# Side-chain swaps in a nanobody against a Liptonbacteria 3D domain-containing protein

A lone tyrosine on a strand stands out in the target site, which is made mostly of loops and carries several acidic side chains. The target is a 3D domain-containing protein from Candidatus Liptonbacteria, possibly just one domain of it, and the binder is a nanobody (VHH) of 120 residues. Every structure and binding change described here is computed from predicted interfaces, not measured.

Target sequence: MPRAGRVSVAERYVTITAYSSTPEETDDTPFITASGTHVREGVVAANFLPLGTAVKIPELYGDRLFVVEDRMHERNSDKLDIWMPTKAEAKQFGRQTARIVVIR

Starting nanobody sequence: QVQLQESGGGLVQAGGSLRLSCAASGSTISDYPMGWYRQAPGKQRELLASIFIGGGTKYADSVKDRFTISRDNAKNTVYLQINSLKPEDTAVYYCNSWPGPRSSSDDKYWGQGTQVTVSS

Structure prediction before any mutation:
Amino acid sequence: MPRAGRVSVAERYVTITAYSSTPEETDDTPFITASGTHVREGVVAANFLPLGTAVKIPELYGDRLFVVEDRMHERNSDKLDIWMPTKAEAKQFGRQTARIVVIR
Amino acid sequence: QVQLQESGGGLVQAGGSLRLSCAASGSTISDYPMGWYRQAPGKQRELLASIFIGGGTKYADSVKDRFTISRDNAKNTVYLQINSLKPEDTAVYYCNSWPGPRSSSDDKYWGQGTQVTVSS
Repeated sequence: MPRAGRVSVAERYVTITAYSSTPEETDDTPFITASGTHVREGVVAANFLPLGTAVKIPELYGDRLFVVEDRMHERNSDKLDIWMPTKAEAKQFGRQTARIVVIR
Repeated sequence: QVQLQESGGGLVQAGGSLRLSCAASGSTISDYPMGWYRQAPGKQRELLASIFIGGGTKYADSVKDRFTISRDNAKNTVYLQINSLKPEDTAVYYCNSWPGPRSSSDDKYWGQGTQVTVSS
């Protein structure tokens, strides 16, 4: 639960994209997030949420929990980017607008 | 919009030390991971050290005992202390900022580089 009086559960619609970790999309650190963690399923990148924030994307993934561990370029500061194991999966996901629910 | 400017390179004898600086403008470096790379003639650019948003660091095995990355948020500057220099460390040293993986590698910001030359 968020700290009392500080943060409430927030819901918002955002543009959601996907990314993967390959040399073509990163340089020599393709699997290390901006927070220094290893990428894995459940990692998302966002600039508008603190690192460590948990979110759900109910319309797309139900109750599955995602954690903000990475950042995006400044021009994408209003978007959420889902890490996926392959470039093909990320391309297949494309671009979608969906509601996210901030948990913590 | 982000501009990075390296400085502090030069000619140094083997065993010597230099402190490289990477001054940033147009963005706050504490919001992004930062890294130092080098490129020697005829070789590919190699990652030497990284500093992450939370302050954690990682180093290439080849330099972990001799190089130290640090950040001064008040000066918006990242440093690389390079000690016990060897002729094999001769290269152009670059800093960069990568705001995390994107759909395009073009999202990284690079400085112009600073030459380090280590004489034997």

Residues are numbered sequentially along each chain, not by an antibody scheme. In the starting model, the nanobody's CDR1 reaches target Ala34 and Glu74, and CDR2 lies along the target loop from Ile32 to Gly36. CDR3 touches the target's tyrosine, Tyr19, along with Thr29, Asp70, His73 and Arg75, while framework Tyr37 meets target Asp27.

Each mutant carries one swap in the nanobody and is compared with the template, meaning the best design up to that point.

## CDR2 and the later part of CDR3

I53M, in CDR2, is predicted to diminish binding sharply. The template's Ile53 forms a backbone-to-backbone hydrogen bond with target Ala34 and packs against Ala34 and Leu51. With methionine, the model cannot place the nanobody reliably. Both side chains are hydrophobic, so the compact, branched shape of isoleucine may be what suits this spot.

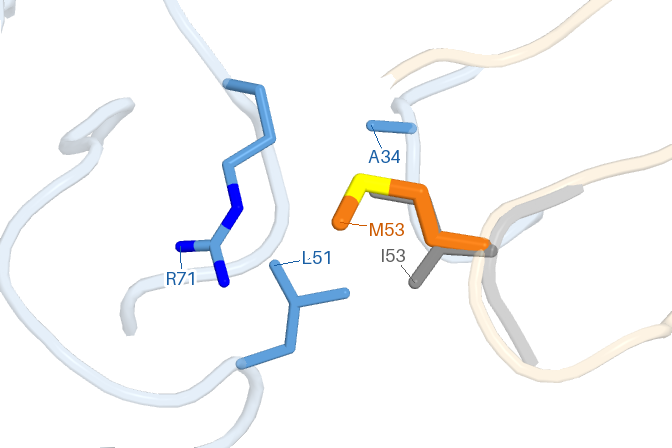
The I53M swap near target Ala34, Leu51 and Arg71, with the old side chain in gray, the new one in orange and target residues in blue. Throughout, dashed lines are the polar contacts of just the one model drawn; the discussion ignores those that don't recur across predictions.

K108R, in CDR3, leaves predicted binding essentially unchanged. Lys108 only grazes target Asp27, whereas arginine forms a salt bridge with it and a hydrogen bond to target Thr29. The added contacts bring no net gain, and the template keeps its lysine.

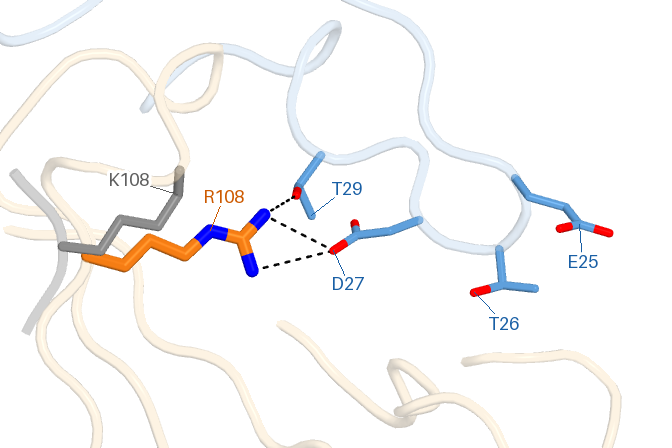
The K108R swap with target Glu25, Thr26, Asp27 and Thr29.

S105D, also in CDR3, gives a poorer predicted binder. Ser105 makes glancing contact with target Glu24, and the aspartate mutant has no dependable docked position. Repulsion is a plausible cause, since the swap brings a negative charge toward an acidic stretch that also includes Glu25 and Asp27.

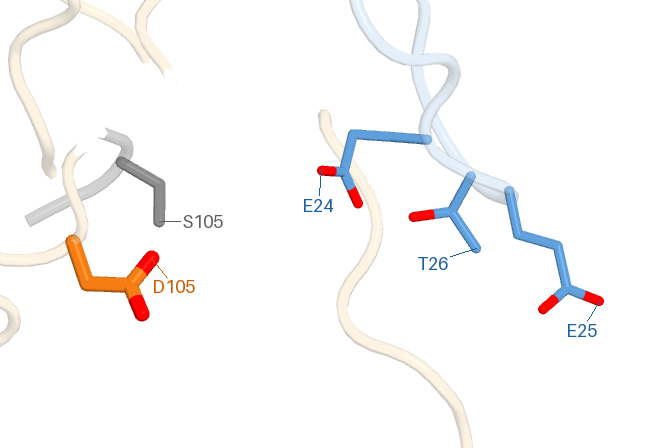
The S105D swap with target Glu24, Glu25 and Thr26.

With F52I, in CDR2, the modelled interface deteriorates greatly. Phe52 rests against target Ile32, Ser35 and Gly36, and the mutant's placement is uncertain. Serine and glycine leave the loop backbone accessible, and a flat ring probably covers such a surface better than a branched aliphatic group does.

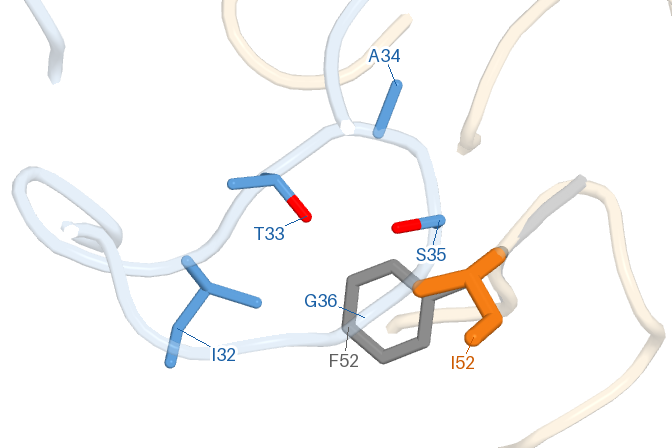
The F52I swap, overlaid on the template's pose, with the target loop from Ile32 to Gly36.

## CDR1

Y32Q makes no appreciable difference to predicted binding. Tyr32 hydrogen-bonds to target Glu74, while glutamine holds no lasting contact with the target. That hydrogen bond therefore seems to contribute little, perhaps because water can satisfy the same groups. The swap is not carried forward.

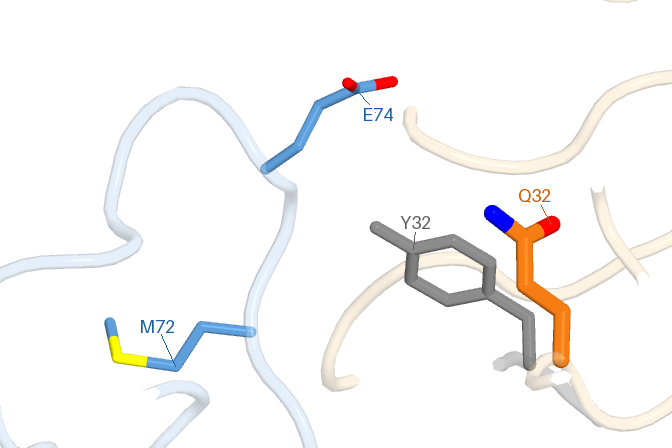
The Y32Q swap with target Met72 and Glu74.

S27K is expected to produce a much weaker binder. Ser27 also hydrogen-bonds to target Glu74. Lysine could in principle pair with that carboxylate, but the model finds no trustworthy arrangement for the complex.

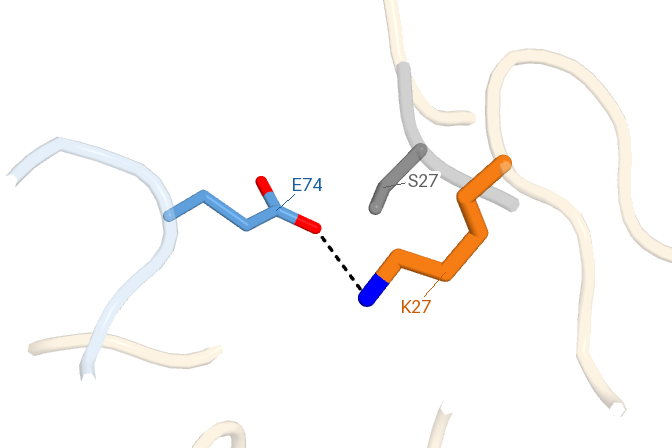
The S27K swap with target Glu74.

S27R is predicted to impair binding severely. Arginine replaces the same serine hydrogen bond to target Glu74, and the docking is again unresolved. Both long, basic side chains fare badly here, which suggests that the position favors a small residue and that a nearby opposite charge is not enough.

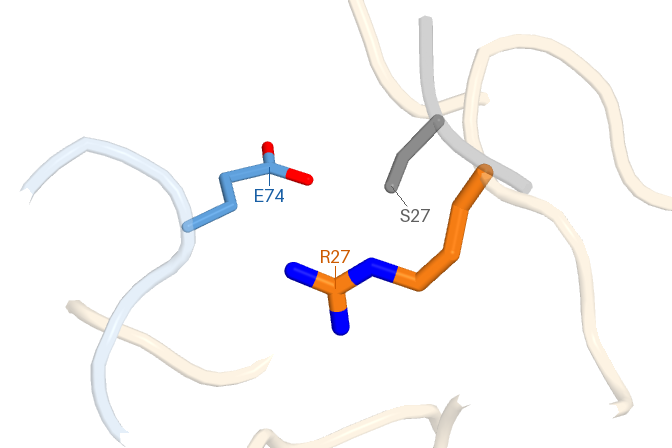
The S27R swap with target Glu74.

P33K is predicted to diminish binding. Pro33 sits against target Ala34, and the lysine mutant does not settle into a clear position. A long, charged chain is probably a poor partner for the alanine methyl group, and losing proline may also loosen CDR1.

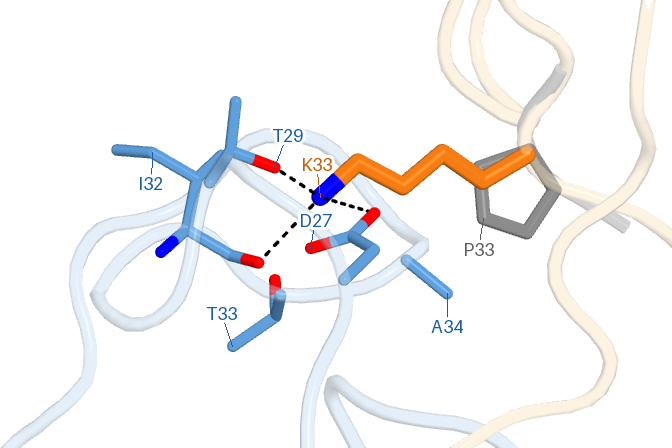
The P33K swap with target Asp27, Thr29, Ile32, Thr33 and Ala34.

## The middle of CDR3 and position 52 of CDR2

The CDR3 mutant R102N is a poorer predicted binder. Arg102 leans on target His73 in the template, and the asparagine version cannot be docked with confidence. Asparagine is shorter and neutral, so the loss could reflect reach, charge or both.

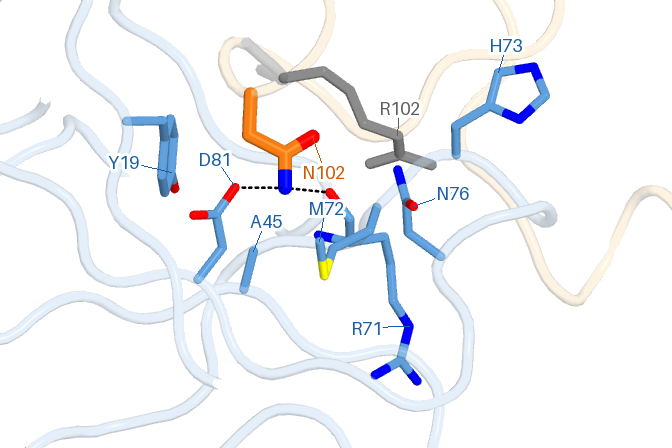
The R102N swap with target residues including Tyr19, Met72, His73 and Asp81.

F52N is predicted to impair binding heavily. It replaces the CDR2 ring lying on target Ile32, Ser35 and Gly36 with a small polar amide, and no reliable complex emerges. Asparagine presumably offers too little nonpolar surface to cover this loop.

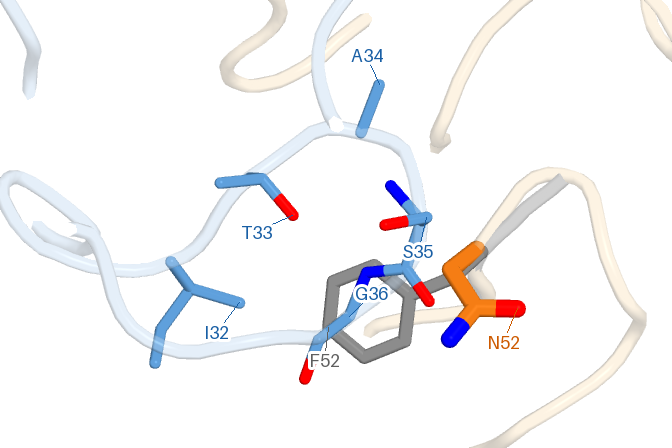
The F52N swap, overlaid on the template's pose, with target Ile32 through Gly36.

When G100V is made in CDR3, the modelled interface deteriorates markedly. Gly100 only brushes target Asp70 and Arg71, yet valine leaves the nanobody's position in doubt. Glycine lies between two prolines here and may permit a backbone shape or a close approach that a branched residue cannot.

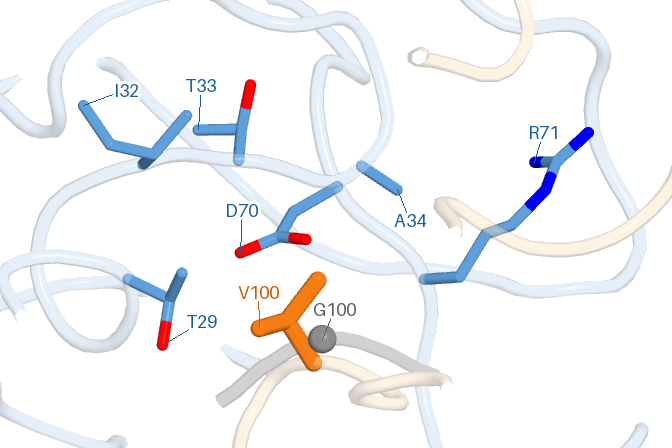
The G100V swap with target residues including Thr29, Ala34, Asp70 and Arg71.

F52Q yields a far poorer predicted binder. Glutamine is longer than asparagine, but it too gives no well-defined complex in place of the phenylalanine contacts with target Ile32, Ser35 and Gly36. Isoleucine, asparagine and glutamine all lack a broad, flat ring, which is the simplest explanation for their shared result.

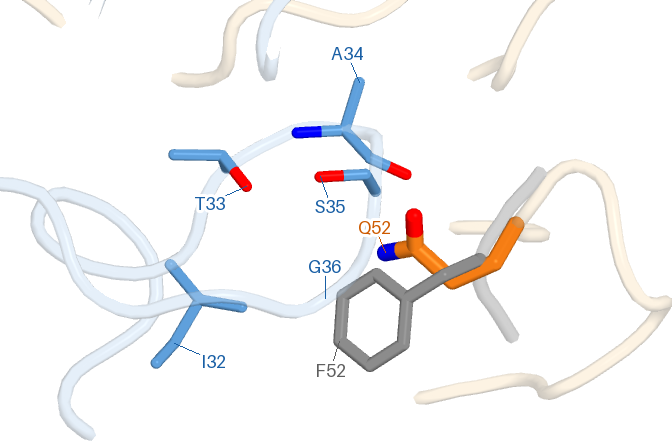
The F52Q swap with target Ile32, Thr33, Ala34, Ser35 and Gly36.

P101A, in CDR3, is predicted to boost binding greatly. Pro101 packs against target Tyr19 and Asp70, whereas Ala101 makes a backbone hydrogen bond to Asp70. The neighboring Arg102 now lies against target Tyr19 and Asp81, forming a salt bridge with the latter, and Lys58 of CDR2 gains contact with target Ile32.

Unlike proline, alanine has a backbone NH available for hydrogen bonding and no ring to constrain the chain. The swap may thus let CDR3 settle differently and open Tyr19 to the arginine. This mutant becomes the template.

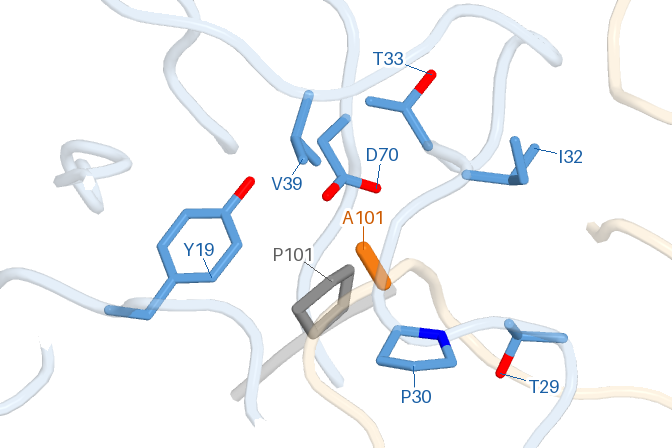
The P101A swap with target residues including Tyr19, Pro30, Val39 and Asp70.

R102F, made in this new template, is expected to give a much weaker binder. Phenylalanine keeps the contact with target Tyr19 but loses both the packing and the salt bridge with Asp81. Elsewhere, the nanobody's Lys58 leaves target Ile32, and new hydrogen bonds from Lys108 to target Thr29 and from Tyr109 to target His73 do not compensate. Taken with R102N, this suggests that the position needs a long, positively charged side chain. Arg102 stays.

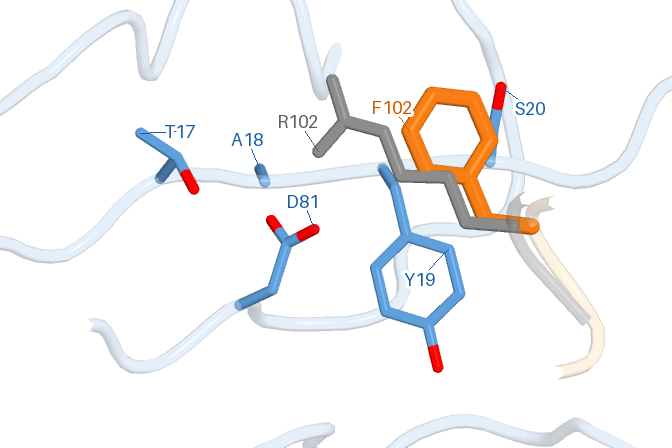
The R102F swap with target Thr17, Ala18, Tyr19, Ser20 and Asp81.

## Contacts along the target from Asp27 to Gly36

K108R, now made alongside P101A, is predicted to improve binding. In this template, Lys108 of CDR3 forms a salt bridge with target Asp27. Arginine gives that up for a hydrogen bond to target Thr29, and framework Tyr37 gains packing against Asp27.

The same swap makes no predicted difference in the starting design, so its value appears to depend on the arrangement that P101A brings. The contacts alone do not show why the exchange is favorable. The template now carries P101A+K108R.

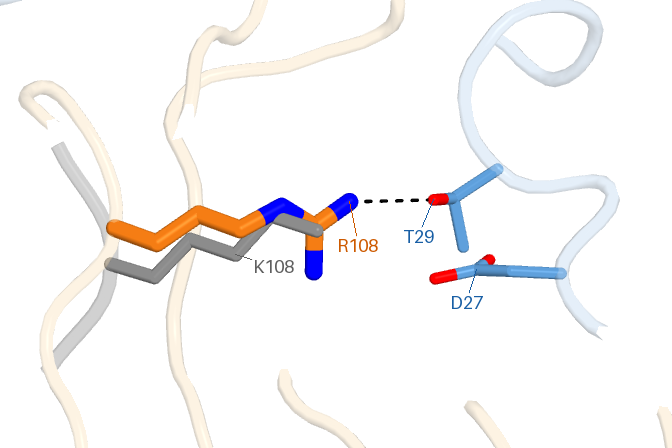
The K108R swap with target Asp27 and Thr29.

With G56I, in CDR2, the modelled interface improves. Gly56 has no persistent contact with the target, while isoleucine packs against target Gly36. The added nonpolar side chain probably extends the cover that Phe52 gives this loop. The swap is kept.

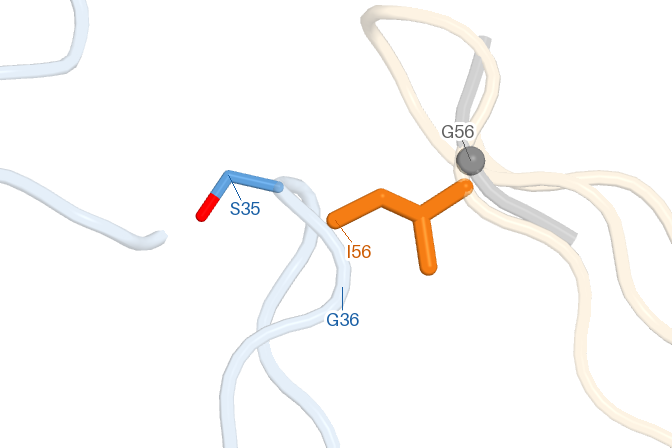
The G56I swap with target Ser35 and Gly36.

## The resulting design and what the target favors

The best design is G56I+P101A+K108R. It is a far better predicted binder than the starting nanobody, and its interface is modelled with confidence.

Final nanobody sequence: QVQLQESGGGLVQAGGSLRLSCAASGSTISDYPMGWYRQAPGKQRELLASIFIGGITKYADSVKDRFTISRDNAKNTVYLQINSLKPEDTAVYYCNSWPGARSSSDDRYWGQGTQVTVSS

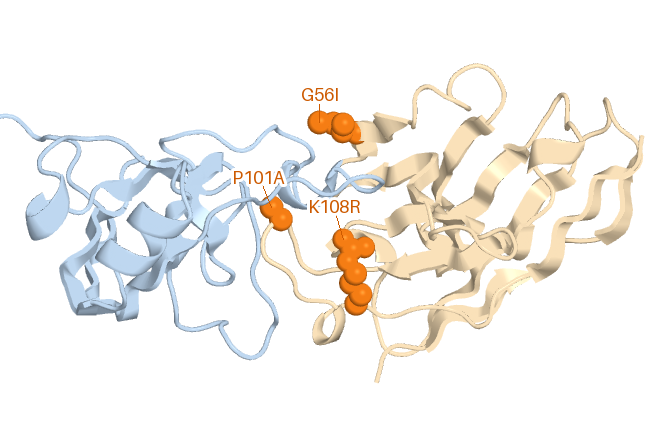
The whole final complex, with the target in pale blue, the nanobody in pale orange and the side chains that differ from the start as orange spheres.

Along the target loop from Ile32 to Gly36, the predictions favor close, mostly nonpolar packing. This means an aromatic ring at nanobody position 52, isoleucine at 53 with its backbone bonded to target Ala34, proline at 33 and a hydrophobic side chain at 56. Lys58 adds contact with target Ile32.

In CDR3, they favor glycine at 100, alanine at 101 for a backbone hydrogen bond to target Asp70, and arginine at 102 to span target Tyr19 and Asp81. Arginine at 108, reaching target Thr29, helps once Ala101 is present.

Other nanobody contacts support the final model but are untested by swaps. Tyr37, Arg45 and Leu47 of the framework hold target Thr26 and Asp27. Trp98 lies on target Thr29, Pro99 on Met72 and His73, and Asp107 pairs with Arg75.

The predictions argue against replacing the nanobody's Phe52 with an aliphatic or amide side chain, Ile53 with methionine or Gly100 with valine. They also disfavor long basic residues at 27 and 33, a negative charge at 105 and loss of the arginine at 102. Charge pairing alone is an unreliable guide on this surface, where the largest predicted gain comes from removing a proline from CDR3.